# Substitutions in a nanobody against an N-acetyltransferase domain-containing protein

The target is an N-acetyltransferase domain-containing protein, and the sequence used here may be just one domain of it.

Target sequence: MRRDLAKDAPEAPWPQDIELCTYSVDLAPDVHHLMQLGYREGGGRVPALDAWQQQFETDPEYDPTLCFVARDAEGVVGVAQCWTSAYIKNLVVHPRMQGRGLGRAMLLNAFKVFQQRREGFVDLKVLEDNRRAQRLYESAGMYVVRRERVPD

The site spans the end of a helix, the loop that follows it and a nearby strand. The binder is a nanobody (VHH), numbered sequentially along its chain rather than by an antibody scheme.

Starting binder sequence: QVQLQESGGGLVQAGGSLRLSCAVSGSISGIDVMDWYRQAPGKQRELVASLIGGGRTKYADSVKGRFTITRDNAKNTVYLQMNSLKPEDTAVYYCHAIAIVIVRRPTVYDYWGQGTQVTVSS

Structure prediction before any mutation:
Amino acid sequence: MRRDLAKDAPEAPWPQDIELCTYSVDLAPDVHHLMQLGYREGGGRVPALDAWQQQFETDPEYDPTLCFVARDAEGVVGVAQCWTSAYIKNLVVHPRMQGRGLGRAMLLNAFKVFQQRREGFVDLKVLEDNRRAQRLYESAGMYVVRRERVPD
Amino acid sequence: QVQLQESGGGLVQAGGSLRLSCAVSGSISGIDVMDWYRQAPGKQRELVASLIGGGRTKYADSVKGRFTITRDNAKNTVYLQMNSLKPEDTAVYYCHAIAIVIVRRPTVYDYWGQGTQVTVSS
């Protein structure tokens, strides 16, 4: 799916109790935990912390300023891992925050950041049977540009 | 706070080369985009080259293959190498930077240098 960045995106409607920051290595345990919660629900698997952190921080497109972390008073509740190619690798919202608009706010933030970085588009991949994620992405102005068969 | 100061402009014969420098006060690693703009007399300021955070570059069609934007993080300096200069390249050249700062909420800052004159004689 793709968001065209030629037009301005709406401002991100952050909940009042949510603070945004960028990734740093001291957040790795909390971000990893949120990734585990998100992928457990999606049927994926996340490596153990040390392996995950090595993969996360050494990716050629890694940029911690493009990794957005949403927090409330209880901890990390949202992560948008973005790559330098204007690609959203992972978007995860804590189960206790789902349905409160945090996912859409994090998307709109990412779109604005990449627009300011002179990108023309922001892309992501989503499974066709993940209708909940597709509705979220469509609500943020994304559309399908290509379909690919996922290897077993 | 980021401050930008250009240098390296001047008079050059057509077909010649110049290297513009943009000295950056503060950390260059905190900057998301570095640009060179130019403004010829009676024309609007136009984007010439961009260096985007991860090292990706973009150029105006009129300068592709002749101009190269680079950075030296140790010197906090961004360069514009201008080769095969044409009289049409005569303009004031501006260094520009964008910094996106996220403290609770994102804020976008942009910074401009004062400009340096480049004159290409026929």

All structures and binding outcomes here are computed, not measured.

At the start, the binder's CDR1 and CDR2 gather around a charged stretch of the target. Binder Asp32, Asp35 and Arg56 form salt bridges with target Arg117, Arg118 and Glu119, respectively. CDR3 lies across the target helix at Val113 and Gln116 and reaches the strand running from Glu19 to Thr22. Each variant is made from the running best and compared with it.

## I52L

The I52L variant's predicted affinity for the target is lower than that of the starting design. In CDR2, Ile52 rests against target Arg117 and Arg118, whereas the leucine variant cannot be placed on the target with confidence. The two side chains are equal in size, so the position of the branch probably matters for fitting against the arginines. Ile52 stays.

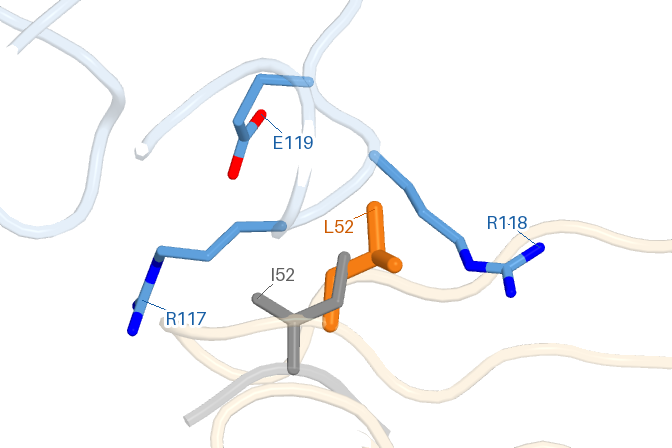
I52L is shown with the old side chain in gray, the new one in orange, and target Arg117, Arg118 and Glu119 in blue. The close-ups each come from a single predicted structure, whose polar contacts are dashed; a bond that most other predictions lack is treated as absent in the text.

## G53Q and I98V

The binder is changed by G53Q and I98V, and what follows is an enhancement of predicted binding. Position 53 in CDR2 only grazes target Arg117, before and after, and position 98 in CDR3 likewise stays at the fringe of target Gln116 and Arg118.

Elsewhere, binder Pro106 settles against target Trp14 and Leu20, while binder Tyr37 loses its hydrogen bond to target Arg118 and binder Ile100 its packing on target Arg117. The contacts give no clear explanation, and neither substitution can be credited alone. Both are carried forward.

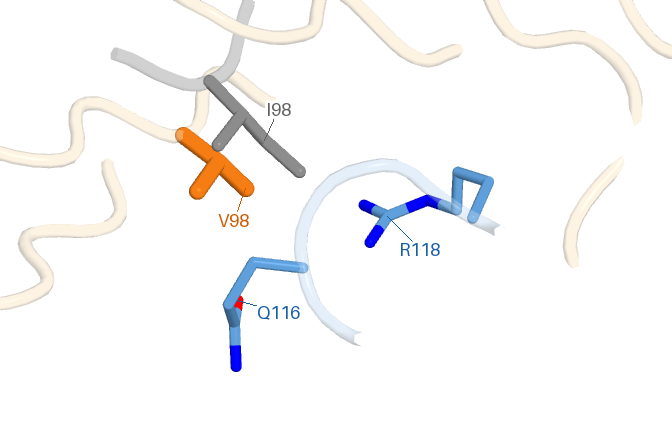
I98V is shown beside target Gln116 and Arg118.

## D32E and I102V

Placed in the running best, D32E and I102V are predicted to be highly unfavorable to binding. Asp32 in CDR1 pairs with target Arg117, and Ile102 in CDR3 sits on target Leu20, Cys21, Thr22 and Phe68. No reliable complex emerges for the variant. A longer acid could misalign the salt bridge, or valine could underfill the largely nonpolar patch, but the effects cannot be separated. Neither substitution is kept.

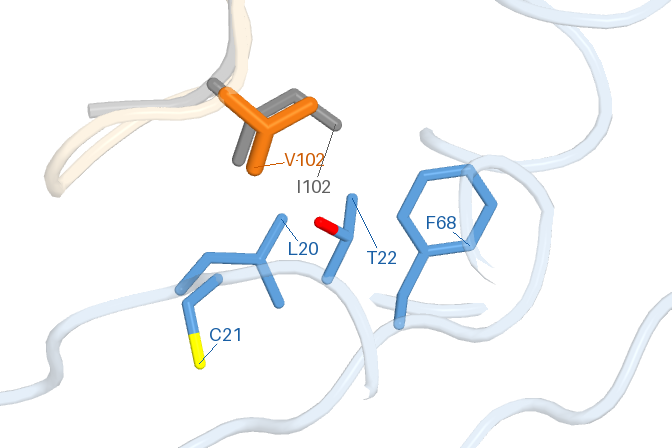
I102V is shown with target Leu20, Cys21, Thr22 and Phe68.

## R56Y

The R56Y variant's computed affinity is far lower than that of the running best. Arg56 in CDR2 forms a salt bridge with target Glu119, and with tyrosine there the binding arrangement becomes uncertain. A neutral ring cannot supply the positive charge that complements glutamate, which may account for the loss. Arg56 is retained.

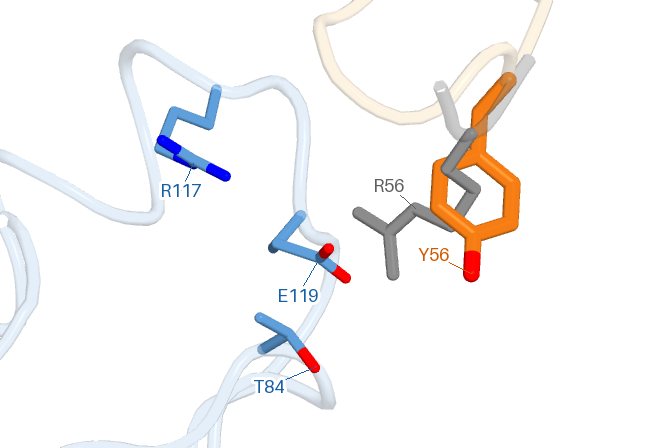
R56Y is shown near target Thr84, Arg117 and Glu119.

## Q53R

Changing the binder by Q53R enhances modelled binding. Where Gln53 only brushes target Arg117, Arg53 forms a salt bridge with target Asp63, a hydrogen bond to target Thr65 and a backbone hydrogen bond to target Arg117.

The long, positive side chain appears to give CDR2 a new anchor. This seemingly outweighs both its closeness to the like charge of target Arg117 and the loss of packing between binder Pro106 and target Trp14. The variant becomes the running best.

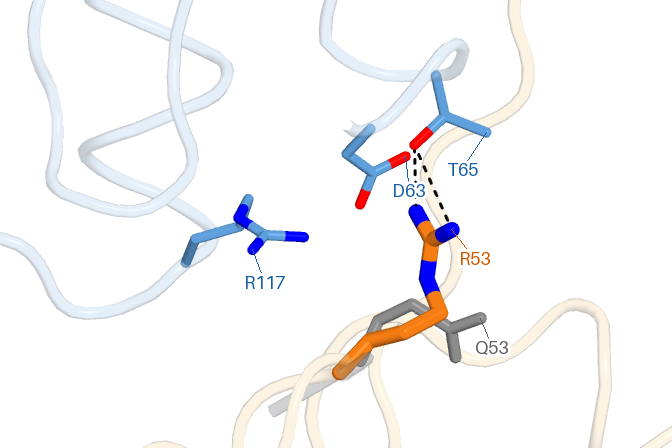
Q53R is shown with target Asp63, Thr65 and Arg117.

## R104S

In the running best, R104S is predicted to be unfavorable to binding. Arg104 in CDR3 lies against target Glu19, by now without the salt bridge it makes in the starting design, and its backbone hydrogen-bonds to that of target Leu20. Serine keeps these contacts, but neighboring binder Arg105 loses a hydrogen bond to the backbone of target Pro15. A long, positive side chain may suit the acidic surroundings and help position the loop. Arg104 stays.

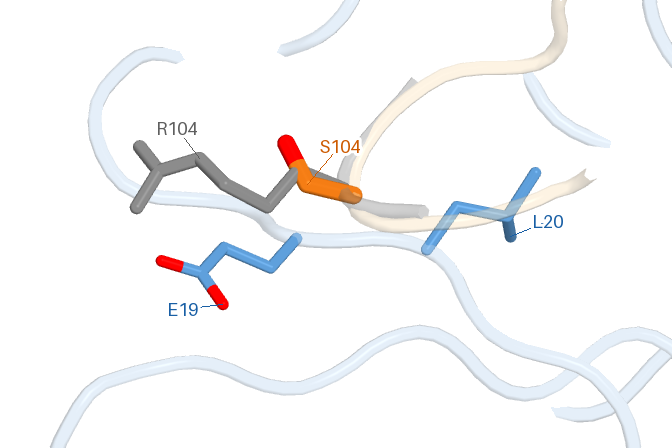
R104S is shown beside target Glu19 and Leu20.

## V98A and A99E

With V98A and A99E, expected affinity falls far below that of the running best. In CDR3, Val98 makes only glancing contact with target Gln116 and Arg118, and Ala99 has no consistent partner. The variant yields no dependable pose, which such sparse contacts do not explain. These residues may support the shape of the loop, which a smaller side chain or a new charge could disturb. The pair is dropped.

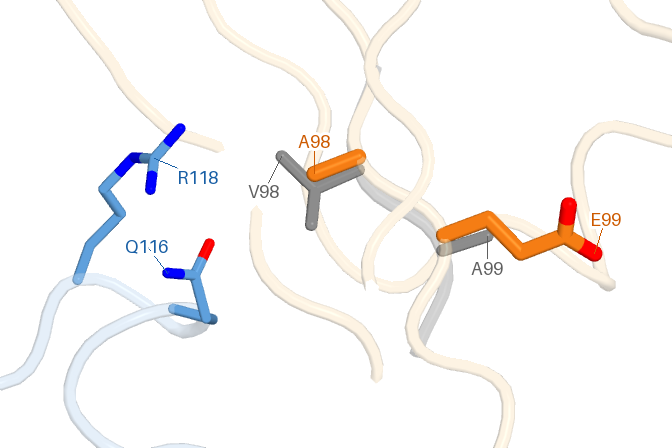
V98A and A99E are shown near target Gln116 and Arg118.

## I102Y and R105H

The binder receives I102Y and R105H, and a severe impairment of predicted binding follows. Binder Ile102 covers the patch around target Leu20 and Phe68. Binder Arg105 leans on target Trp14 and hydrogen-bonds to the target backbone at Pro15 and Ile18. The variant's placement is unresolved. Tyrosine may be too bulky for the patch and histidine too short to reach the backbone, though either alone could be responsible. Neither is carried forward.

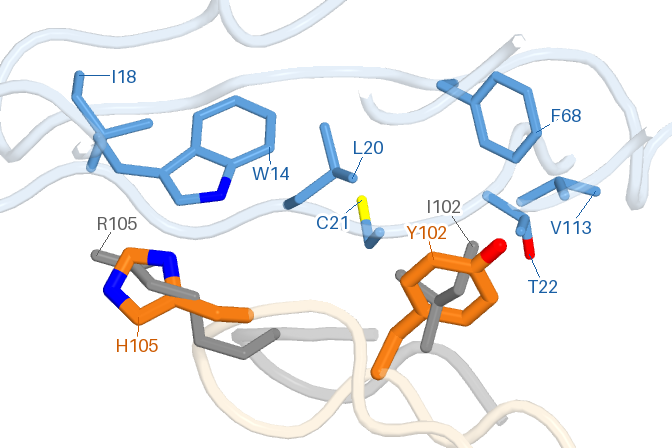
I102Y and R105H are shown with target residues including Trp14, Ile18, Leu20 and Phe68.

## R56S and V108L

Together, R56S and V108L appear strongly unfavorable to modelled binding. Beforehand, binder Arg56 pairs with target Glu119, and Val108 in CDR3 rests on target Gln116. Afterwards, no trustworthy pose is found. As with R56Y, removal of the positive charge is a plausible cause, although crowding by the larger leucine may contribute. The running best is unchanged.

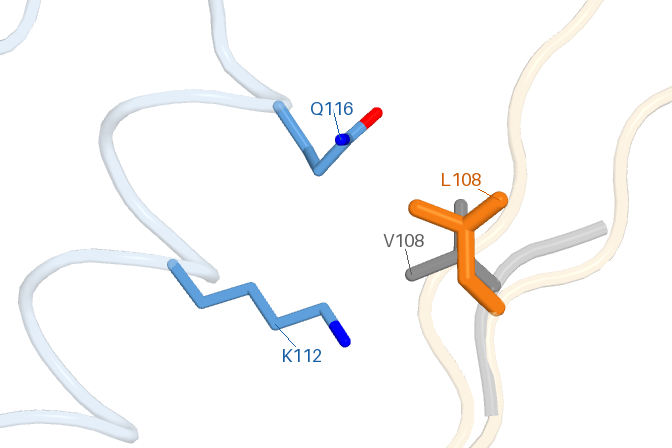
V108L is shown beside target Lys112 and Gln116.

## V33E

The V33E variant's predicted affinity is far lower than that of the running best. Val33 in CDR1 nestles against target Arg117 and Arg118. An acid might look like a natural partner for them, yet the variant has no well-defined binding mode. The position probably calls for compact nonpolar packing, and glutamate may lose its surrounding water without reaching a good salt-bridge geometry. Val33 stays.

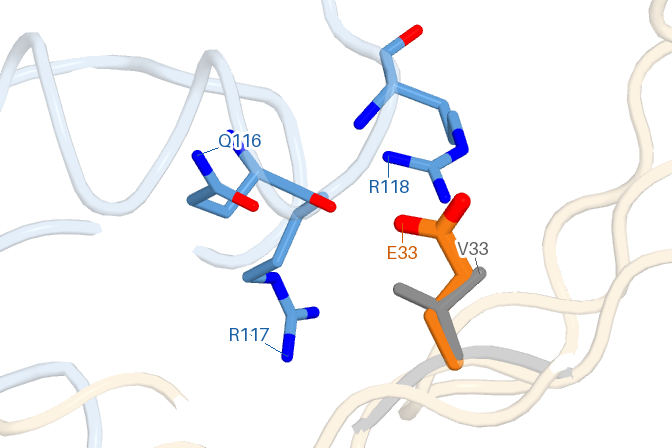
V33E, laid onto the earlier design's pose, is shown with target Gln116, Arg117 and Arg118.

## I100N

The binder is changed by I100N, and computed binding is greatly impaired. Ile100 in CDR3 packs against Val113 and Gln116 on the target helix, which asparagine hardly reaches. Binder Arg53 also loses its backbone hydrogen bond to target Arg117, while binder Arg56 gains a hydrogen bond to that residue's backbone. A polar amide seems a poor replacement for hydrophobic cover on the helix, and Ile100 is retained.

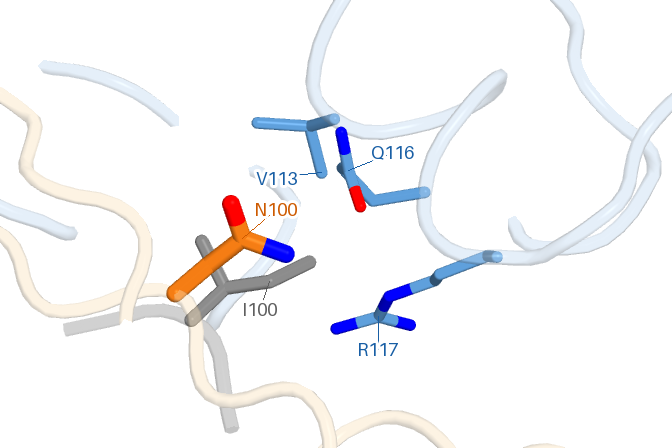
I100N is shown against target Val113, Gln116 and Arg117.

## P106T

Placed in the running best, P106T is predicted to favor binding. At this stage Pro106 in CDR3 only skims target Trp14, Leu20 and Asn109, whereas threonine forms a hydrogen bond to that asparagine. Binder Ile100 regains its packing on target Arg117, although binder Asp32 loses its salt bridge to the same arginine and binder Arg105 its bond to target Pro15.

The gain plausibly comes from giving a loosely engaged position a polar partner, perhaps helped by release of proline's backbone constraint. Thr106 is carried forward.

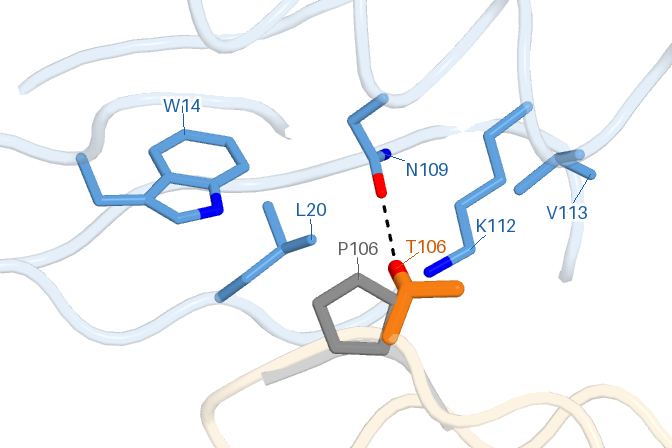
P106T is shown with target Trp14, Leu20, Asn109, Lys112 and Val113.

## R105Y

The R105Y variant's modelled affinity is lower than that of the running best. Binder Arg105 lies on target Trp14 and donates a hydrogen bond to the backbone of target Ile18. Tyrosine loses these contacts and makes only a faint one with target Leu20. Its rigid ring apparently cannot match arginine's combination of reach, charge and hydrogen bonding. Arg105 stays.

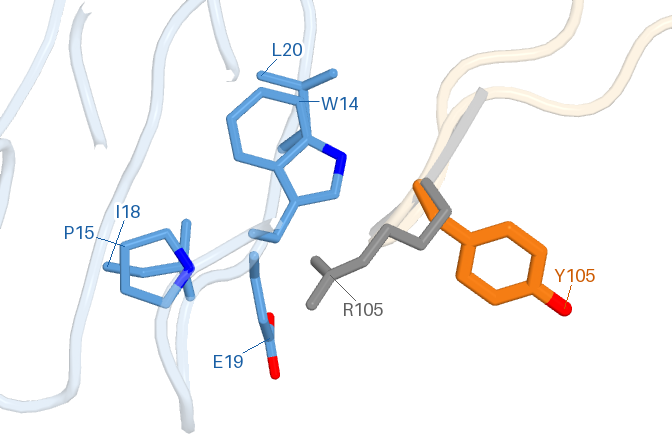
R105Y is shown with target Trp14, Pro15, Ile18, Glu19 and Leu20.

## R104K

Changing the binder by R104K has essentially no net effect on predicted binding. Lysine preserves the packing on target Glu19 and the backbone pairing with target Leu20. It adds a salt bridge to that glutamate, and the bridge from binder Asp32 to target Arg117 returns, yet these bring no clear advantage. Taken with R104S, this suggests that either long, positive side chain serves here. The running best keeps Arg104.

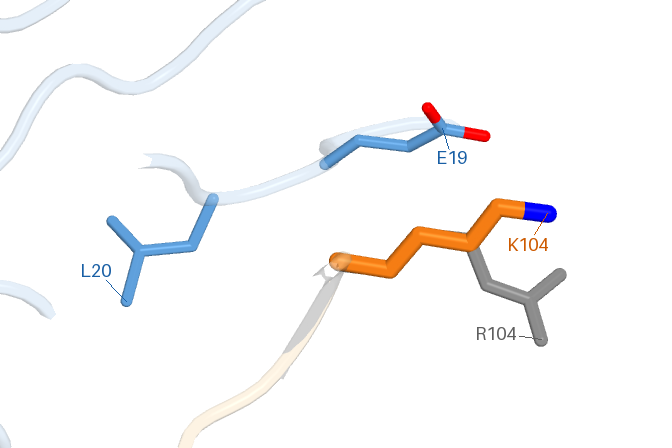
R104K is shown beside target Glu19 and Leu20.

## T106S

T106S, when placed in the running best, is computed to be unfavorable to binding. Serine keeps the hydrogen bond to target Asn109, and binder Asp32 recovers its salt bridge with target Arg117, so the contacts do not explain the decline. Threonine's methyl group may fill space or steady the loop, which would mean that its benefit goes beyond the hydroxyl. Thr106 is retained.

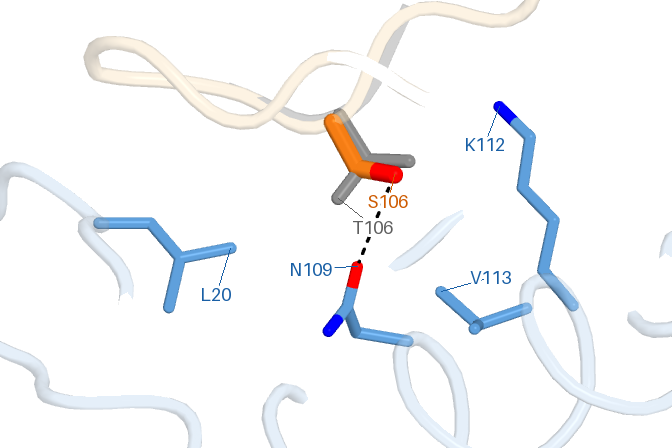
T106S is shown with target Leu20, Asn109, Lys112 and Val113.

## V33P

Predicted affinity for the V33P variant is far below that of the running best. Binder Val33 packs against target Arg117 and Arg118, but proline holds on to only the latter. Binder Ile52 and Ile100 also lose their packing on target Arg117. Together with V33E, this suggests that valine supports a nonpolar cluster, drawn from all three CDRs, around that arginine. Val33 stays.

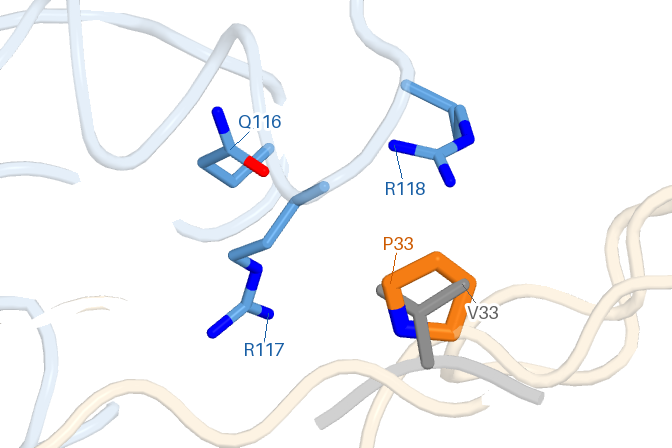
V33P is shown with target Gln116, Arg117 and Arg118.

## R105Q

The binder is changed by R105Q, and modelled binding is impaired. Glutamine gives up arginine's contacts with target Trp14 and Ile18 and merely brushes target Leu20, while binder Ile100 loses its packing on target Arg117. Glutamine can donate hydrogen bonds but is shorter and neutral. As with tyrosine, the likely deficit is a long cation that can lie on the tryptophan ring while reaching the backbone. Arg105 is kept.

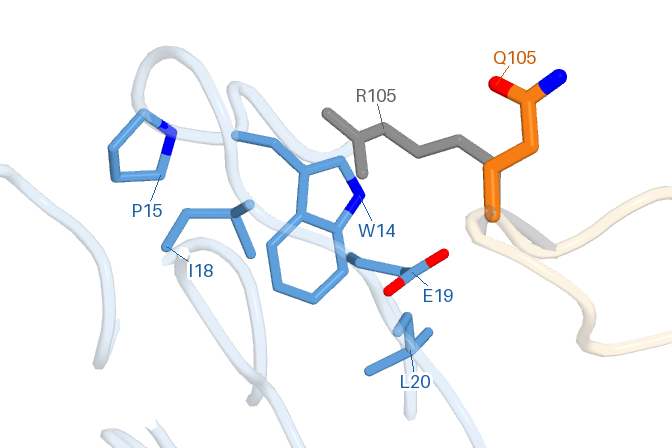
R105Q is shown with target Trp14, Pro15, Ile18, Glu19 and Leu20.

## The final design and what the target favors

The overall best design carries G53R (by way of glutamine), I98V and P106T. Its predicted binding is far better than that of the starting design, and its interface is modelled with confidence.

Final binder sequence: QVQLQESGGGLVQAGGSLRLSCAVSGSISGIDVMDWYRQAPGKQRELVASLIRGGRTKYADSVKGRFTITRDNAKNTVYLQMNSLKPEDTAVYYCHAVAIVIVRRTTVYDYWGQGTQVTVSS

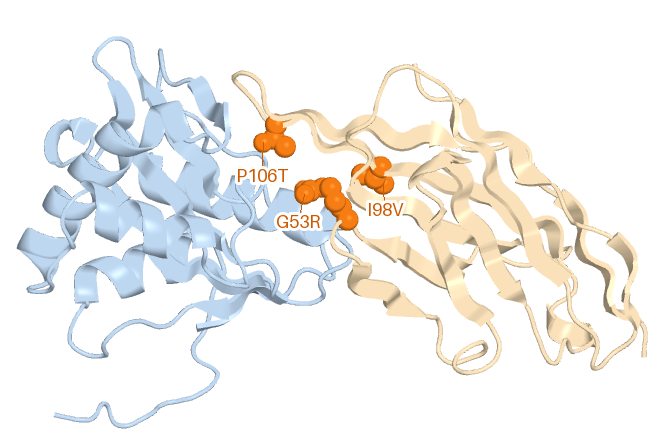
The whole final complex is shown with the target in pale blue, the binder in pale orange and the side chains that differ from the start as orange spheres.

The predictions favor branched, nonpolar side chains at the center of the interface. Binder Val33 and Ile52 pack against target Arg117 and Arg118, binder Ile100 and Val108 cover the target helix, and binder Ile102 occupies the patch around target Leu20 and Phe68. The evidence is most direct for positions 33, 52 and 100, since 102 and 108 change only alongside other substitutions.

Around this center, the predictions favor long, positive side chains on the binder: arginine at 53 for target Asp63 and Thr65, arginine at 56 for target Glu119, arginine or lysine at 104 beside target Glu19, and arginine at 105 for target Trp14 and Ile18. At binder position 106, facing target Asn109, threonine is preferred to proline or serine. Binder Asp35 and Lys58 also engage target Arg118, though their importance is untested.

The predictions disfavor glutamate or proline at binder position 33, a polar amide at 100, and neutral replacements at 56, 104 or 105. They also argue for care with seemingly mild changes, such as leucine at 52 or serine at 106, because this site appears to select for side-chain shape as well as charge.